Target, a DinB-like domain-containing protein from Deinococcus (possibly one domain of a longer chain): MSEQERIVATALAQQLHTVVFEEDWFKGLLLHVQDVSAEHASRSNPGGTSSAAGQVGHVLYWLRLGQRWLKGEDVEGDQNDSFTTTHVNGAQWQALQAELQAEVESFQQAVVAIQDWDSRKLNTVLNQLTHLAYHAGSIIQILKATA
Starting binder, an antibody Fv with heavy chain (H:) and light chain (L:): VH: EVQLQESGPSLVKPSQTLSLTCSVTGDSVTRGAWSWIRKFPGNKLEYMGYIFRSGTARYHPSLKSRISITRDTSKNQYYLQLNSVTTEDTATYYCARKDGDYWGQGTSVTVSS VL: DIVLTQSPATLSVTPGDSVSLSCRASQSVSVILHWYQQKSHESPRLLIKYAELRMSGIPSRFSGSGSGTDFTLSINSVETEDFGMYFCQQSRYGLYTFGGGTKLEIK

A model of the two together, with the target as the first chain:
Amino acid sequence: MSEQERIVATALAQQLHTVVFEEDWFKGLLLHVQDVSAEHASRSNPGGTSSAAGQVGHVLYWLRLGQRWLKGEDVEGDQNDSFTTTHVNGAQWQALQAELQAEVESFQQAVVAIQDWDSRKLNTVLNQLTHLAYHAGSIIQILKATA
Amino acid sequence: EVQLQESGPSLVKPSQTLSLTCSVTGDSVTRGAWSWIRKFPGNKLEYMGYIFRSGTARYHPSLKSRISITRDTSKNQYYLQLNSVTTEDTATYYCARKDGDYWGQGTSVTVSS
Amino acid sequence: DIVLTQSPATLSVTPGDSVSLSCRASQSVSVILHWYQQKSHESPRLLIKYAELRMSGIPSRFSGSGSGTDFTLSINSVETEDFGMYFCQQSRYGLYTFGGGTKLEIK
């Protein structure tokens, strides 16, 4: 791995951590939901598409596929399958948050392990970063609208 | 080039408040996150806490009742306040960018009667 | 609290020897484990982030490996400027902690 590739991998691993777990340009995705009740996380706003819990499930679904794409697997996702979570009880809500944490950390590990970067791998990781940030914003707005 | 420099007293009496300043150049205290770390006699490092870009701080639980990390964005400085110090707070104190890539030189603080 | 245990506490070597320093976590930290060097009268210097990603300007004789609970810093052919303290640090979200350090000293 070249020095330039190490700089890229380090920056991507840091940003994956930041957009979920930290307070930088915005409050990370899991920081927004950590104190939200399962009942509130299950609310959908009128005219909205999903709940906060639904958004977390959606992000988790695509992260799992992203790891498979990073490995070079030729699999397709289904937007409808990504939104199967709509309501959660307390145990399900804690489990869903823990699953997202574990999956982001697994994705970071996969990024760190890349030895030969190419445009496909880089675009896969950038797409997941963009998607995480987008849905962190969606979650913020859903939680405000259903307060 | 990012540079950090600690300043403050080298000697503090027990029960007093330790106050340290970190002056930052080459970056802004409003970008990223900024840490205080200390090294005890015997080479043990303790991560004391850090202040986020938002101005919110996070602290080591053992220090939470007596620590405060704040900033002054107009001076590009951030601060450590540690109340009710004892001889066990004798250490070298470092300010650092939270990512760990830039550190101050460190300042030695002795807590003694 | 995540406790990081470094071993050995002291490692005495001759320049040119290759060495491995261990850091063991009390629970998994995934790959969110970093290595620092601190020489006498200097500030800590970040060597490696995320278990294996060497920082810019760090010589290639330094390498890191591991995930979960067991991590290793390797120095291939120790040079005289490498003597000093080495610390691991975890930054998984929540409380950050340092290991107790390994002193690398001349035999």
């Amino acid at each position: 791995m070249s020095e330039q590739e190490r700089i890229v991998a380090t920056a991507l691993a840091q940003q994956l951590h930041t957009v979920v777990f930290e307070e930088d340009w915005f409050k990370g995705l899991l920081l927004h939901v950590q104190d939200v009740s399962a009942e509130h996380a299950s609310r959908s706003n009128p005219g909205g598409t999903s709940s906060a819990a639904g958004q977390v499930g959606h992000v988790l679904y695509w992260l799992r596929l992203g790891q498979r794409w990073l490995k070079g697997e030729d699999v397709e996702g289904d937007q409808n399958d990504s939104f199967t979570t709509t309501h959660v009880n307390g145990a399900q809500w804690q489990a869903l948050q823990a699953e997202l944490q574990a999956e982001v950390e697994s994705f970071q590990q996969a990024v760190v392990a890349i030895q030969d970067w190419d445009s496909r791998k880089l675009n896969t990781v950038l797409n997941q970063l963009t998607h995480l940030a987008y849905h962190a914003g969606s979650i913020i707005q859903i939680l405000k609208a259903t307060a | 080039e990012v540079q950090l420099q600690e300043s403050g007293p080298s000697l503090v009496k027990p029960s007093q408040t330790l106050s340290l300043t970190c002056s930052v150049t080459g970056d802004s205290v409003t970008r990223g996150a900024w840490s205080w770390i200390r090294k005890f006699p015997g080479n043990k490092l303790e991560y004391m806490g850090y202040i986020f870009r938002s101005g919110t701080a996070r602290y080591h639980p053992s220090l939470k009742s007596r620590i405060s990390i704040t900033r002054d964005t107009s001076k590009n400085q951030y601060y450590l306040q540690l109340n009710s110090v004892t001889t066990e707070d004798t250490a070298t104190y470092y300010c650092a960018r939270k990512d760990g890539d830039y550190w101050g030189q460190g300042t030695s603080v002795t807590v003694s009667s | 609290d995540i406790v990081l245990t470094q071993s050995p506490a002291t490692l005495s070597v001759t320049p040119g020897d290759s060495v491995s320093l261990s850091c063991r976590a009390s629970q998994s930290v995934s790959v969110i484990l970093h290595w620092y060097q601190q020489k006498s009268h200097e500030s800590p210097r970040l060597l490696i982030k995320y278990a294996e990603l060497r920082m810019s300007g760090i010589p290639s004789r330094f390498s890191g490996s591991g995930s979960g609970t067991d991590f290793t810093l390797s120095i291939n052919s120790v040079e005289t400027e490498d003597f000093g303290m080495y610390f691991c640090q975890q930054s998984r979200y929540g409380l950050y902690t340092f290991g107790g350090g390994t002193k690398l000293e001349i035999k």

Residues were numbered sequentially along each chain, and unprefixed residues belong to the target. All structures were modelled, and each effect on binding was a computed judgement drawn from how well a predicted interface scored; nothing was measured.

The site combined helical residues, among them Arg6, Ala9, Thr10, Ala13, Gln14, His17, Glu105, Gln108 and Val112, with an acidic loop, Glu22, Glu23 and Asp24, that ended at Trp25. In the starting model the heavy chain covered the loop, largely through CDR-H2: H:Phe52 lay against Glu22 and Glu23, H:Arg53 formed a salt bridge with Asp24, and H:Ser54 hydrogen-bonded to Glu23. The light chain covered the helices, with L:Tyr50 and L:Leu53 on the apolar patch around Ala13 and Val112. Each mutant was compared with the incumbent, the best design up to that point.

**Mutant 1: H:Phe52 to alanine**

Alanine in place of H:Phe52, in CDR-H2, outperformed the starting design in silico and became the incumbent. The phenylalanine had rested on Glu22 and Glu23; the alanine touched Glu23 and Asp24. H:Ser54 exchanged its hydrogen bond to Glu23 for two with Asp24, one from its backbone and one from its side chain to the target backbone. A large apolar ring probably gained little from acidic neighbors.

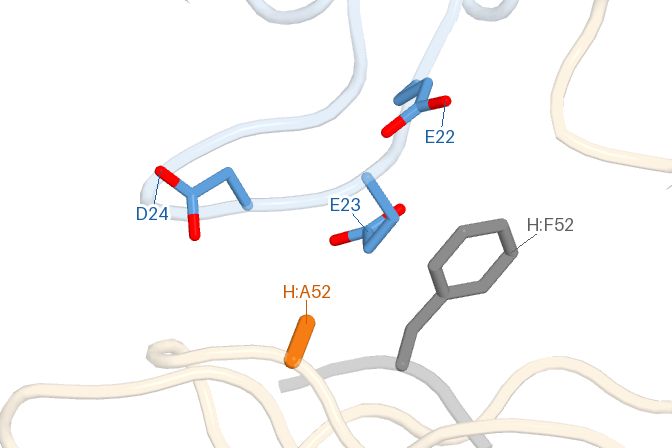
Alanine (orange) in place of H:Phe52 (gray), with target residues Glu22, Glu23 and Asp24 in blue. In every panel, a dashed line is a polar contact in that particular model; a bond that most other predictions lack is treated as absent in the text.

**Mutant 2: L:Tyr50 to leucine**

With leucine in place of L:Tyr50, in CDR-L2, the complex was predicted to be strongly destabilized, and the incumbent stayed. The tyrosine had packed against Ala13, Gln14 and Val112. Leucine kept the two apolar contacts but lost Gln14, and neighboring L:Lys49 lost its hydrogen bond to the same glutamine. The smaller, non-aromatic side chain probably covered this mixed surface less well.

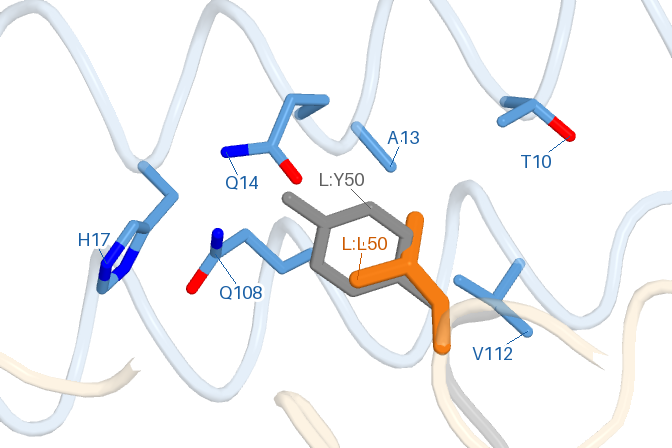
Leucine in place of L:Tyr50, with target residues Thr10, Ala13, Gln14, His17, Gln108 and Val112.

**Mutant 3: H:Ala52, H:Arg53, H:Thr56 and L:Ile32 together**

This mutant carried asparagine in place of H:Ala52, lysine in place of H:Arg53, arginine in place of H:Thr56 and tyrosine in place of L:Ile32. It came out far behind the incumbent in the prediction and was dropped. In the incumbent, the three CDR-H2 residues had met the acidic loop, with H:Arg53 bridged to Asp24, while L:Ile32, in CDR-L1, had touched His17. The new side chains were not placed reliably enough to read their contacts, so the loss could not be explained or assigned to any one replacement.

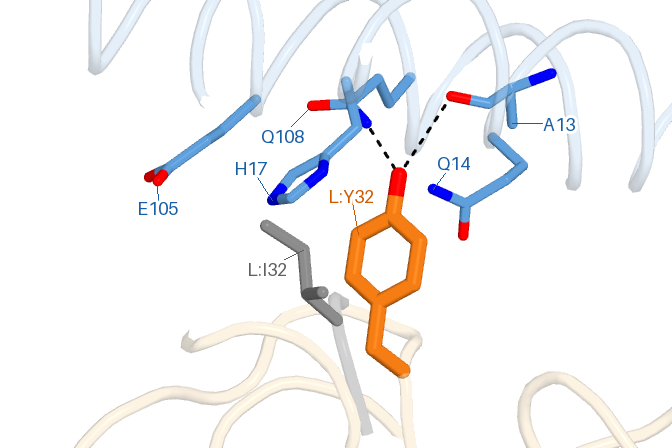
Tyrosine in place of L:Ile32, with target residues Ala13, Gln14, His17, Glu105 and Gln108.

**Mutant 4: L:Ser30, L:Ile32, L:Tyr50 and L:Tyr93 together**

Aspartate in place of L:Ser30, glutamate in place of L:Ile32, phenylalanine in place of L:Tyr50 and serine in place of L:Tyr93 were together predicted to impair binding severely; the incumbent was retained. Before the change, L:Ser30 had packed on Glu105, and L:Tyr93, in CDR-L3, had packed on Phe21 and hydrogen-bonded to Gln101. The model again gave no dependable positions for the new side chains. Adding acidic groups near Glu105 may have caused repulsion, but the four effects could not be separated.

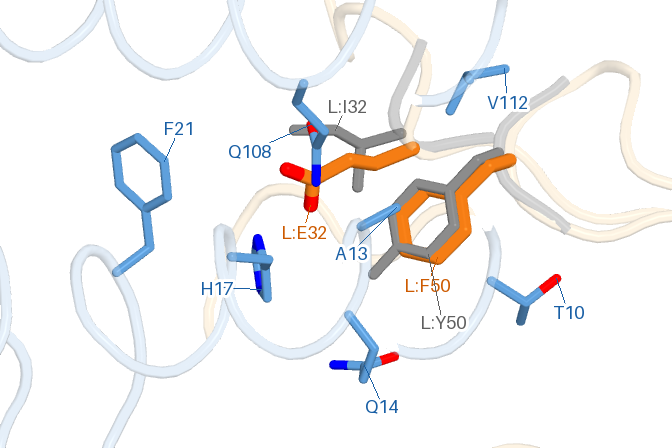
Phenylalanine in place of L:Tyr50 and glutamate in place of L:Ile32, with target residues Thr10, Ala13, Gln14, His17, Phe21, Gln108 and Val112.

**Mutant 5: H:Ser54 to tyrosine**

Tyrosine in place of H:Ser54, in CDR-H2, underperformed the incumbent in silico and was not kept. The serine had made both of its hydrogen bonds with Asp24. The tyrosine packed on Trp25 instead, both bonds disappeared, and H:Ala52 lost its contact with Asp24. The bulkier side chain's new aromatic contact apparently did not repay those losses.

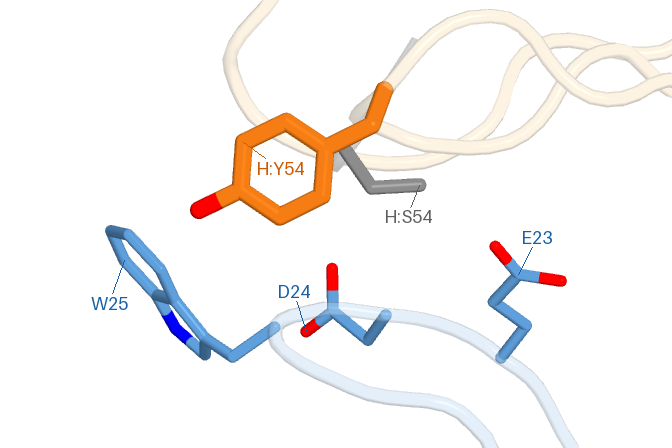
Tyrosine in place of H:Ser54, with target residues Glu23, Asp24 and Trp25.

**Mutant 6: L:Leu53 to isoleucine**

Isoleucine in place of L:Leu53, in CDR-L2, was predicted to destabilize the complex, so the incumbent stood. Leucine had packed on Ala9, Thr10 and Val112; isoleucine held Ala9 and Val112 but exchanged Thr10 for Arg6. Elsewhere, L:Ile32 gained contact with Gln108. The two side chains are equally apolar and similar in size, and these modest shifts did not clearly account for the result.

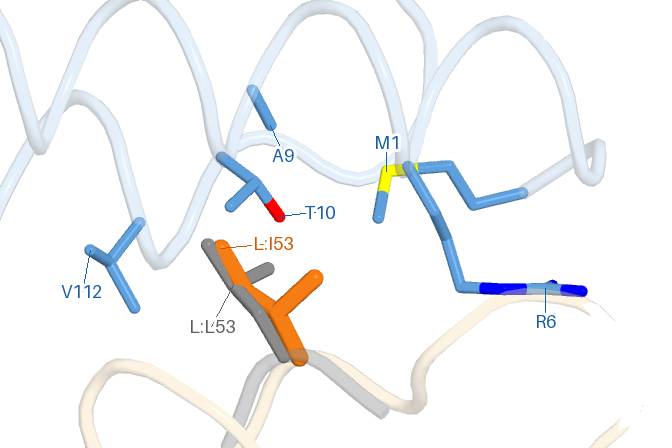
Isoleucine in place of L:Leu53, with target residues Met1, Arg6, Ala9, Thr10 and Val112.

**Mutant 7: H:Tyr50 to leucine**

Leucine in place of H:Tyr50, at the start of CDR-H2, fell behind the incumbent in the prediction and was set aside. The tyrosine side chain had hydrogen-bonded to the backbone of Glu23, whereas leucine held no lasting contact with the target. H:Ser54 regained a bond to Glu23 but lost its side-chain bond to the backbone of Asp24. A likely reason is that leucine has no polar group with which to replace the tyrosine's bond.

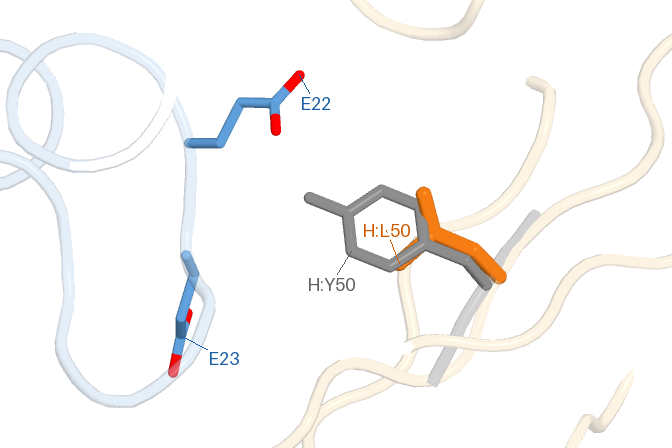
Leucine in place of H:Tyr50, with target residues Glu22 and Glu23.

**Mutant 8: H:Tyr50, H:Arg53, H:Thr56 and L:Arg54 together**

Arginine in place of H:Tyr50, proline in place of H:Arg53, valine in place of H:Thr56 and leucine in place of L:Arg54 were jointly predicted to impair binding, leaving the incumbent unchanged. H:Arg50 made only marginal contact with Glu22. H:Pro53 still packed on Asp24 and Trp25 but could not form the salt bridge, and H:Val56 stayed on Glu23. On the light chain, the backbone bond from position 54 to Arg6 survived, and the like charges there were gone. The lost salt bridge may have contributed, though no replacement was tested alone.

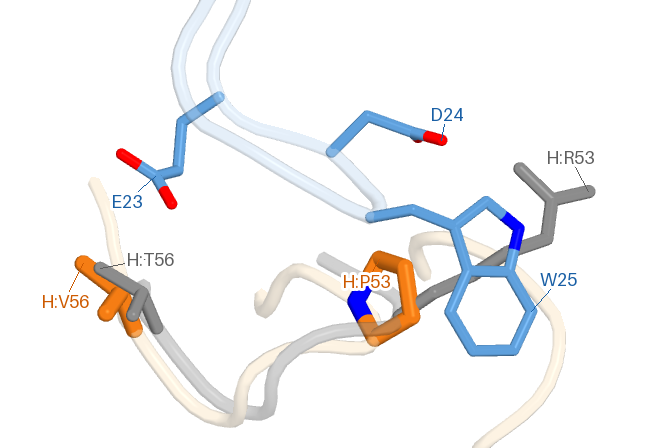
Proline in place of H:Arg53 and valine in place of H:Thr56, with target residues Glu23, Asp24 and Trp25.

**Mutant 9: L:Ile32 to asparagine**

Asparagine in place of L:Ile32, in CDR-L1, was predicted to improve binding, and this mutant became the incumbent. The isoleucine had packed on His17; the asparagine hydrogen-bonded to Gln108. Nearby, L:Val31 also came to rest on Gln108, and L:Tyr96 packed on Glu22. A polar amide probably suited the glutamine better than an apolar side chain did.

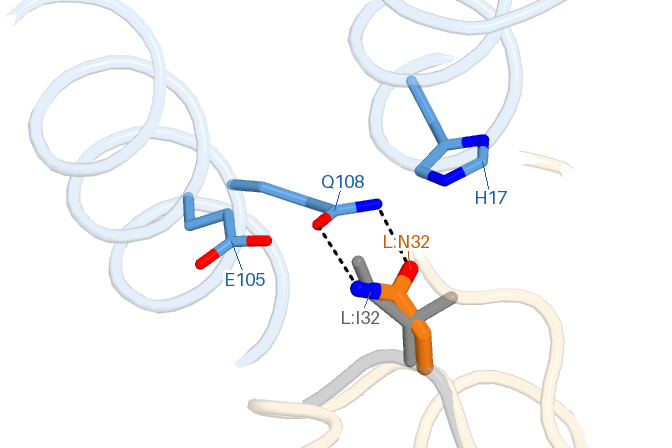
Asparagine in place of L:Ile32, with target residues His17, Glu105 and Gln108.

**Mutant 10: H:Arg53, H:Ser54, H:Asp99 and L:Tyr96 together**

The replacements were glycine for H:Arg53, glutamine for H:Ser54, asparagine for H:Asp99 and phenylalanine for L:Tyr96. Together they underperformed the new incumbent in silico, and none was carried forward. The salt bridge from H:Arg53 to Asp24 was lost, although the glycine formed a backbone bond there. H:Gln54 lost the serine's bonds to Asp24, H:Asn99 lost the bond to Gln14, and L:Phe96 lost the bond to Glu22. H:Lys98 formed a salt bridge with Asp24, but this apparently did not offset the loss of polar contacts.

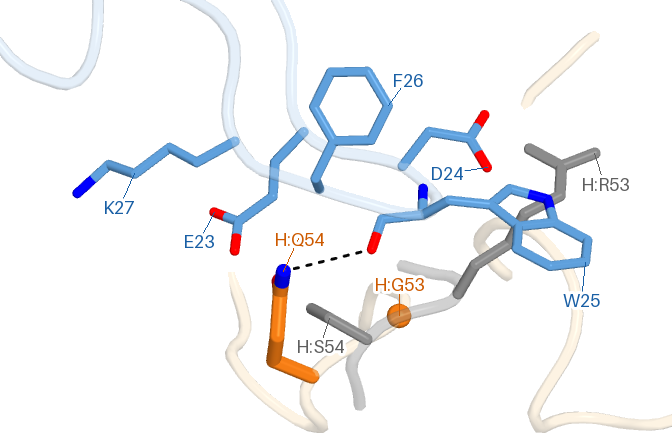
Glutamine in place of H:Ser54 and glycine in place of H:Arg53, with target residues Glu23, Asp24, Trp25, Phe26 and Lys27.

**Mutant 11: H:Ala52 to phenylalanine**

Phenylalanine in place of H:Ala52, which restored the original residue on the newer background, was predicted to destabilize the complex markedly; the incumbent remained. The ring again lay on Glu22 and Glu23. H:Tyr50 lost its contacts with Glu23, and H:Ser54 lost its backbone bond with Asp24. The ring's bulk may have disturbed these polar neighbors.

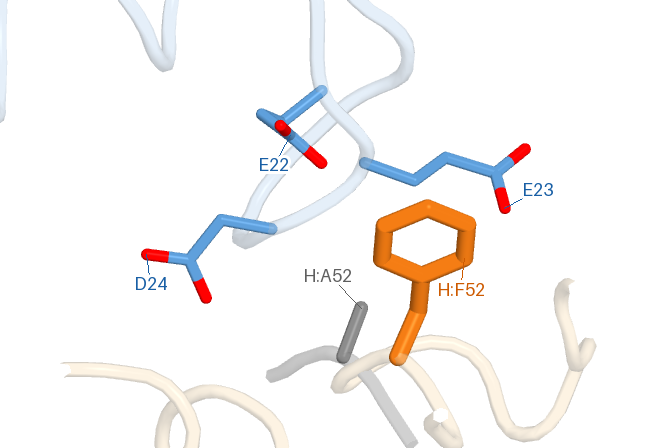
Phenylalanine in place of H:Ala52, with target residues Glu22, Glu23 and Asp24.

**Mutant 12: H:Ala33 to serine**

Serine in place of H:Ala33, in CDR-H1, came out level with the incumbent in the prediction and was not carried forward. The alanine had made no steady contact with the target, while the serine hydrogen-bonded to Asp24. At the same time, H:Lys98 lost its salt bridge with Glu22. The gain and loss may have offset each other.

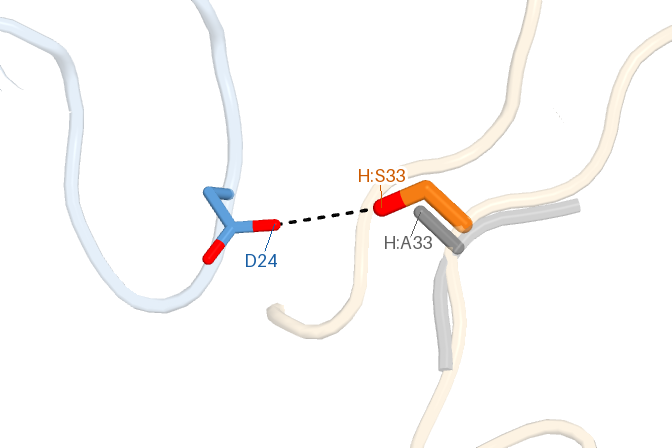
Serine in place of H:Ala33, with target residue Asp24.

**Mutant 13: H:Ala33, H:Thr56, H:Ala57 and L:Tyr93 together**

Serine in place of H:Ala33, glycine in place of H:Thr56, threonine in place of H:Ala57 and glycine in place of L:Tyr93 together came out ahead in the prediction, and the mutant became the incumbent. The new residues themselves touched the target only lightly, and L:Gly93 gave up the tyrosine's bond to Gln101. However, L:Ser30 gained a bond to the backbone of Glu105, and L:Arg92 packed on that residue. The serine had made no difference alone; how the other three contributed, singly or jointly, was unresolved, and the contacts gave only a partial explanation.

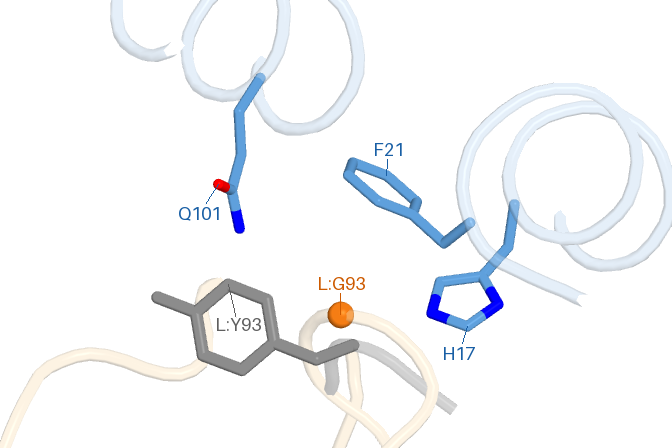
Glycine in place of L:Tyr93, with target residues His17, Phe21 and Gln101.

**Mutant 14: H:Gly56 to tyrosine**

Tyrosine in place of H:Gly56, in CDR-H2, was predicted to impair binding, and the incumbent was kept. The tyrosine packed on Glu23, where glycine had made only slight contact, and H:Lys98 regained its salt bridge with Glu22. Yet H:Tyr50 lost its hydrogen bonds to Glu22 and to the backbone of Glu23. The large side chain may have displaced a more useful neighbor.

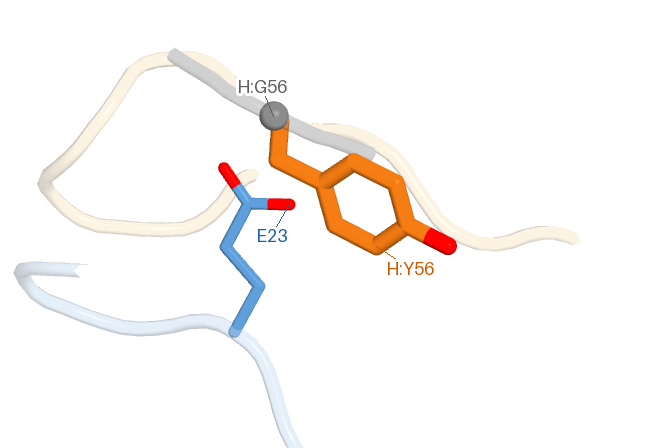
Tyrosine in place of H:Gly56, with target residue Glu23.

**Mutant 15: H:Arg58, L:Lys49, L:Arg54 and L:Gly94 together**

Tyrosine in place of H:Arg58, glutamine in place of L:Lys49, glutamate in place of L:Arg54 and isoleucine in place of L:Gly94 left the mutant far behind the incumbent in silico, and it was rejected. H:Arg58 had bonded to the backbone of Phe21 and packed on Glu23 and Leu31; the tyrosine kept only Glu23, adding a bond to it. L:Gln49 lost the bond to Gln14, L:Glu54 kept only its backbone bond to Arg6, and L:Ile94 packed on Leu31. H:Tyr50 also lost its bonds to the acidic loop. Losing the long, charged arginine may have mattered, but the replacements were not separated.

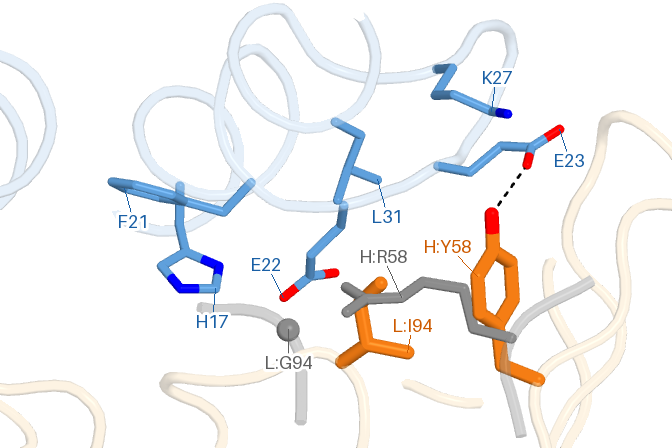
Tyrosine in place of H:Arg58 and isoleucine in place of L:Gly94, with target residues His17, Phe21, Glu22, Glu23, Lys27 and Leu31.

**The best design and what the target favored**

Mutant 13 was the best design overall, predicted to bind far better than the starting antibody. It combined H:Ala52 and L:Asn32 with H:Ser33, H:Gly56, H:Thr57 and L:Gly93.

Final design: VH: EVQLQESGPSLVKPSQTLSLTCSVTGDSVTRGSWSWIRKFPGNKLEYMGYIARSGGTRYHPSLKSRISITRDTSKNQYYLQLNSVTTEDTATYYCARKDGDYWGQGTSVTVSS VL: DIVLTQSPATLSVTPGDSVSLSCRASQSVSVNLHWYQQKSHESPRLLIKYAELRMSGIPSRFSGSGSGTDFTLSINSVETEDFGMYFCQQSRGGLYTFGGGTKLEIK

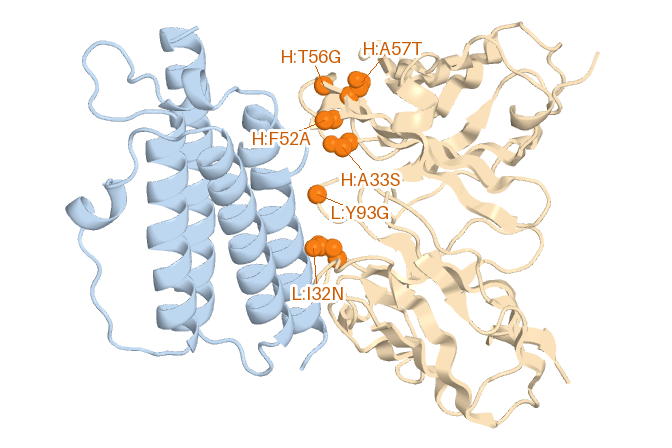
The whole final complex, with the target in pale blue, the binder in pale orange and the side chains that differ from the start as orange spheres.

Against the acidic loop, the predictions favored a compact, polar CDR-H2. Position H:52 called for a small side chain: alanine beat phenylalanine on two backgrounds. H:Ser54 was best left small and polar, since tyrosine cost its bonds to Asp24. H:Tyr50 appeared to need its polar aromatic side chain, as leucine lost contact, and H:56 favored glycine over tyrosine. H:Arg53 and H:Arg58 supplied charge or reach toward the loop, but they were changed only in groups, so their individual value remained likely rather than shown. The salt bridge from H:Lys98 to Glu22 was a poor guide, being absent from the best design and present in weaker ones.

Against the helices, the predictions favored a broad aromatic residue at L:50, where leucine fared far worse, and leucine rather than isoleucine at L:53. At L:32, asparagine suited Gln108 better than isoleucine did. Acidic side chains near Glu105 are best avoided as a precaution, because they were tried only in company. In general, the predictions advised against adding bulk beside the acidic loop, or trading away its polar contacts, merely to gain more surface contact.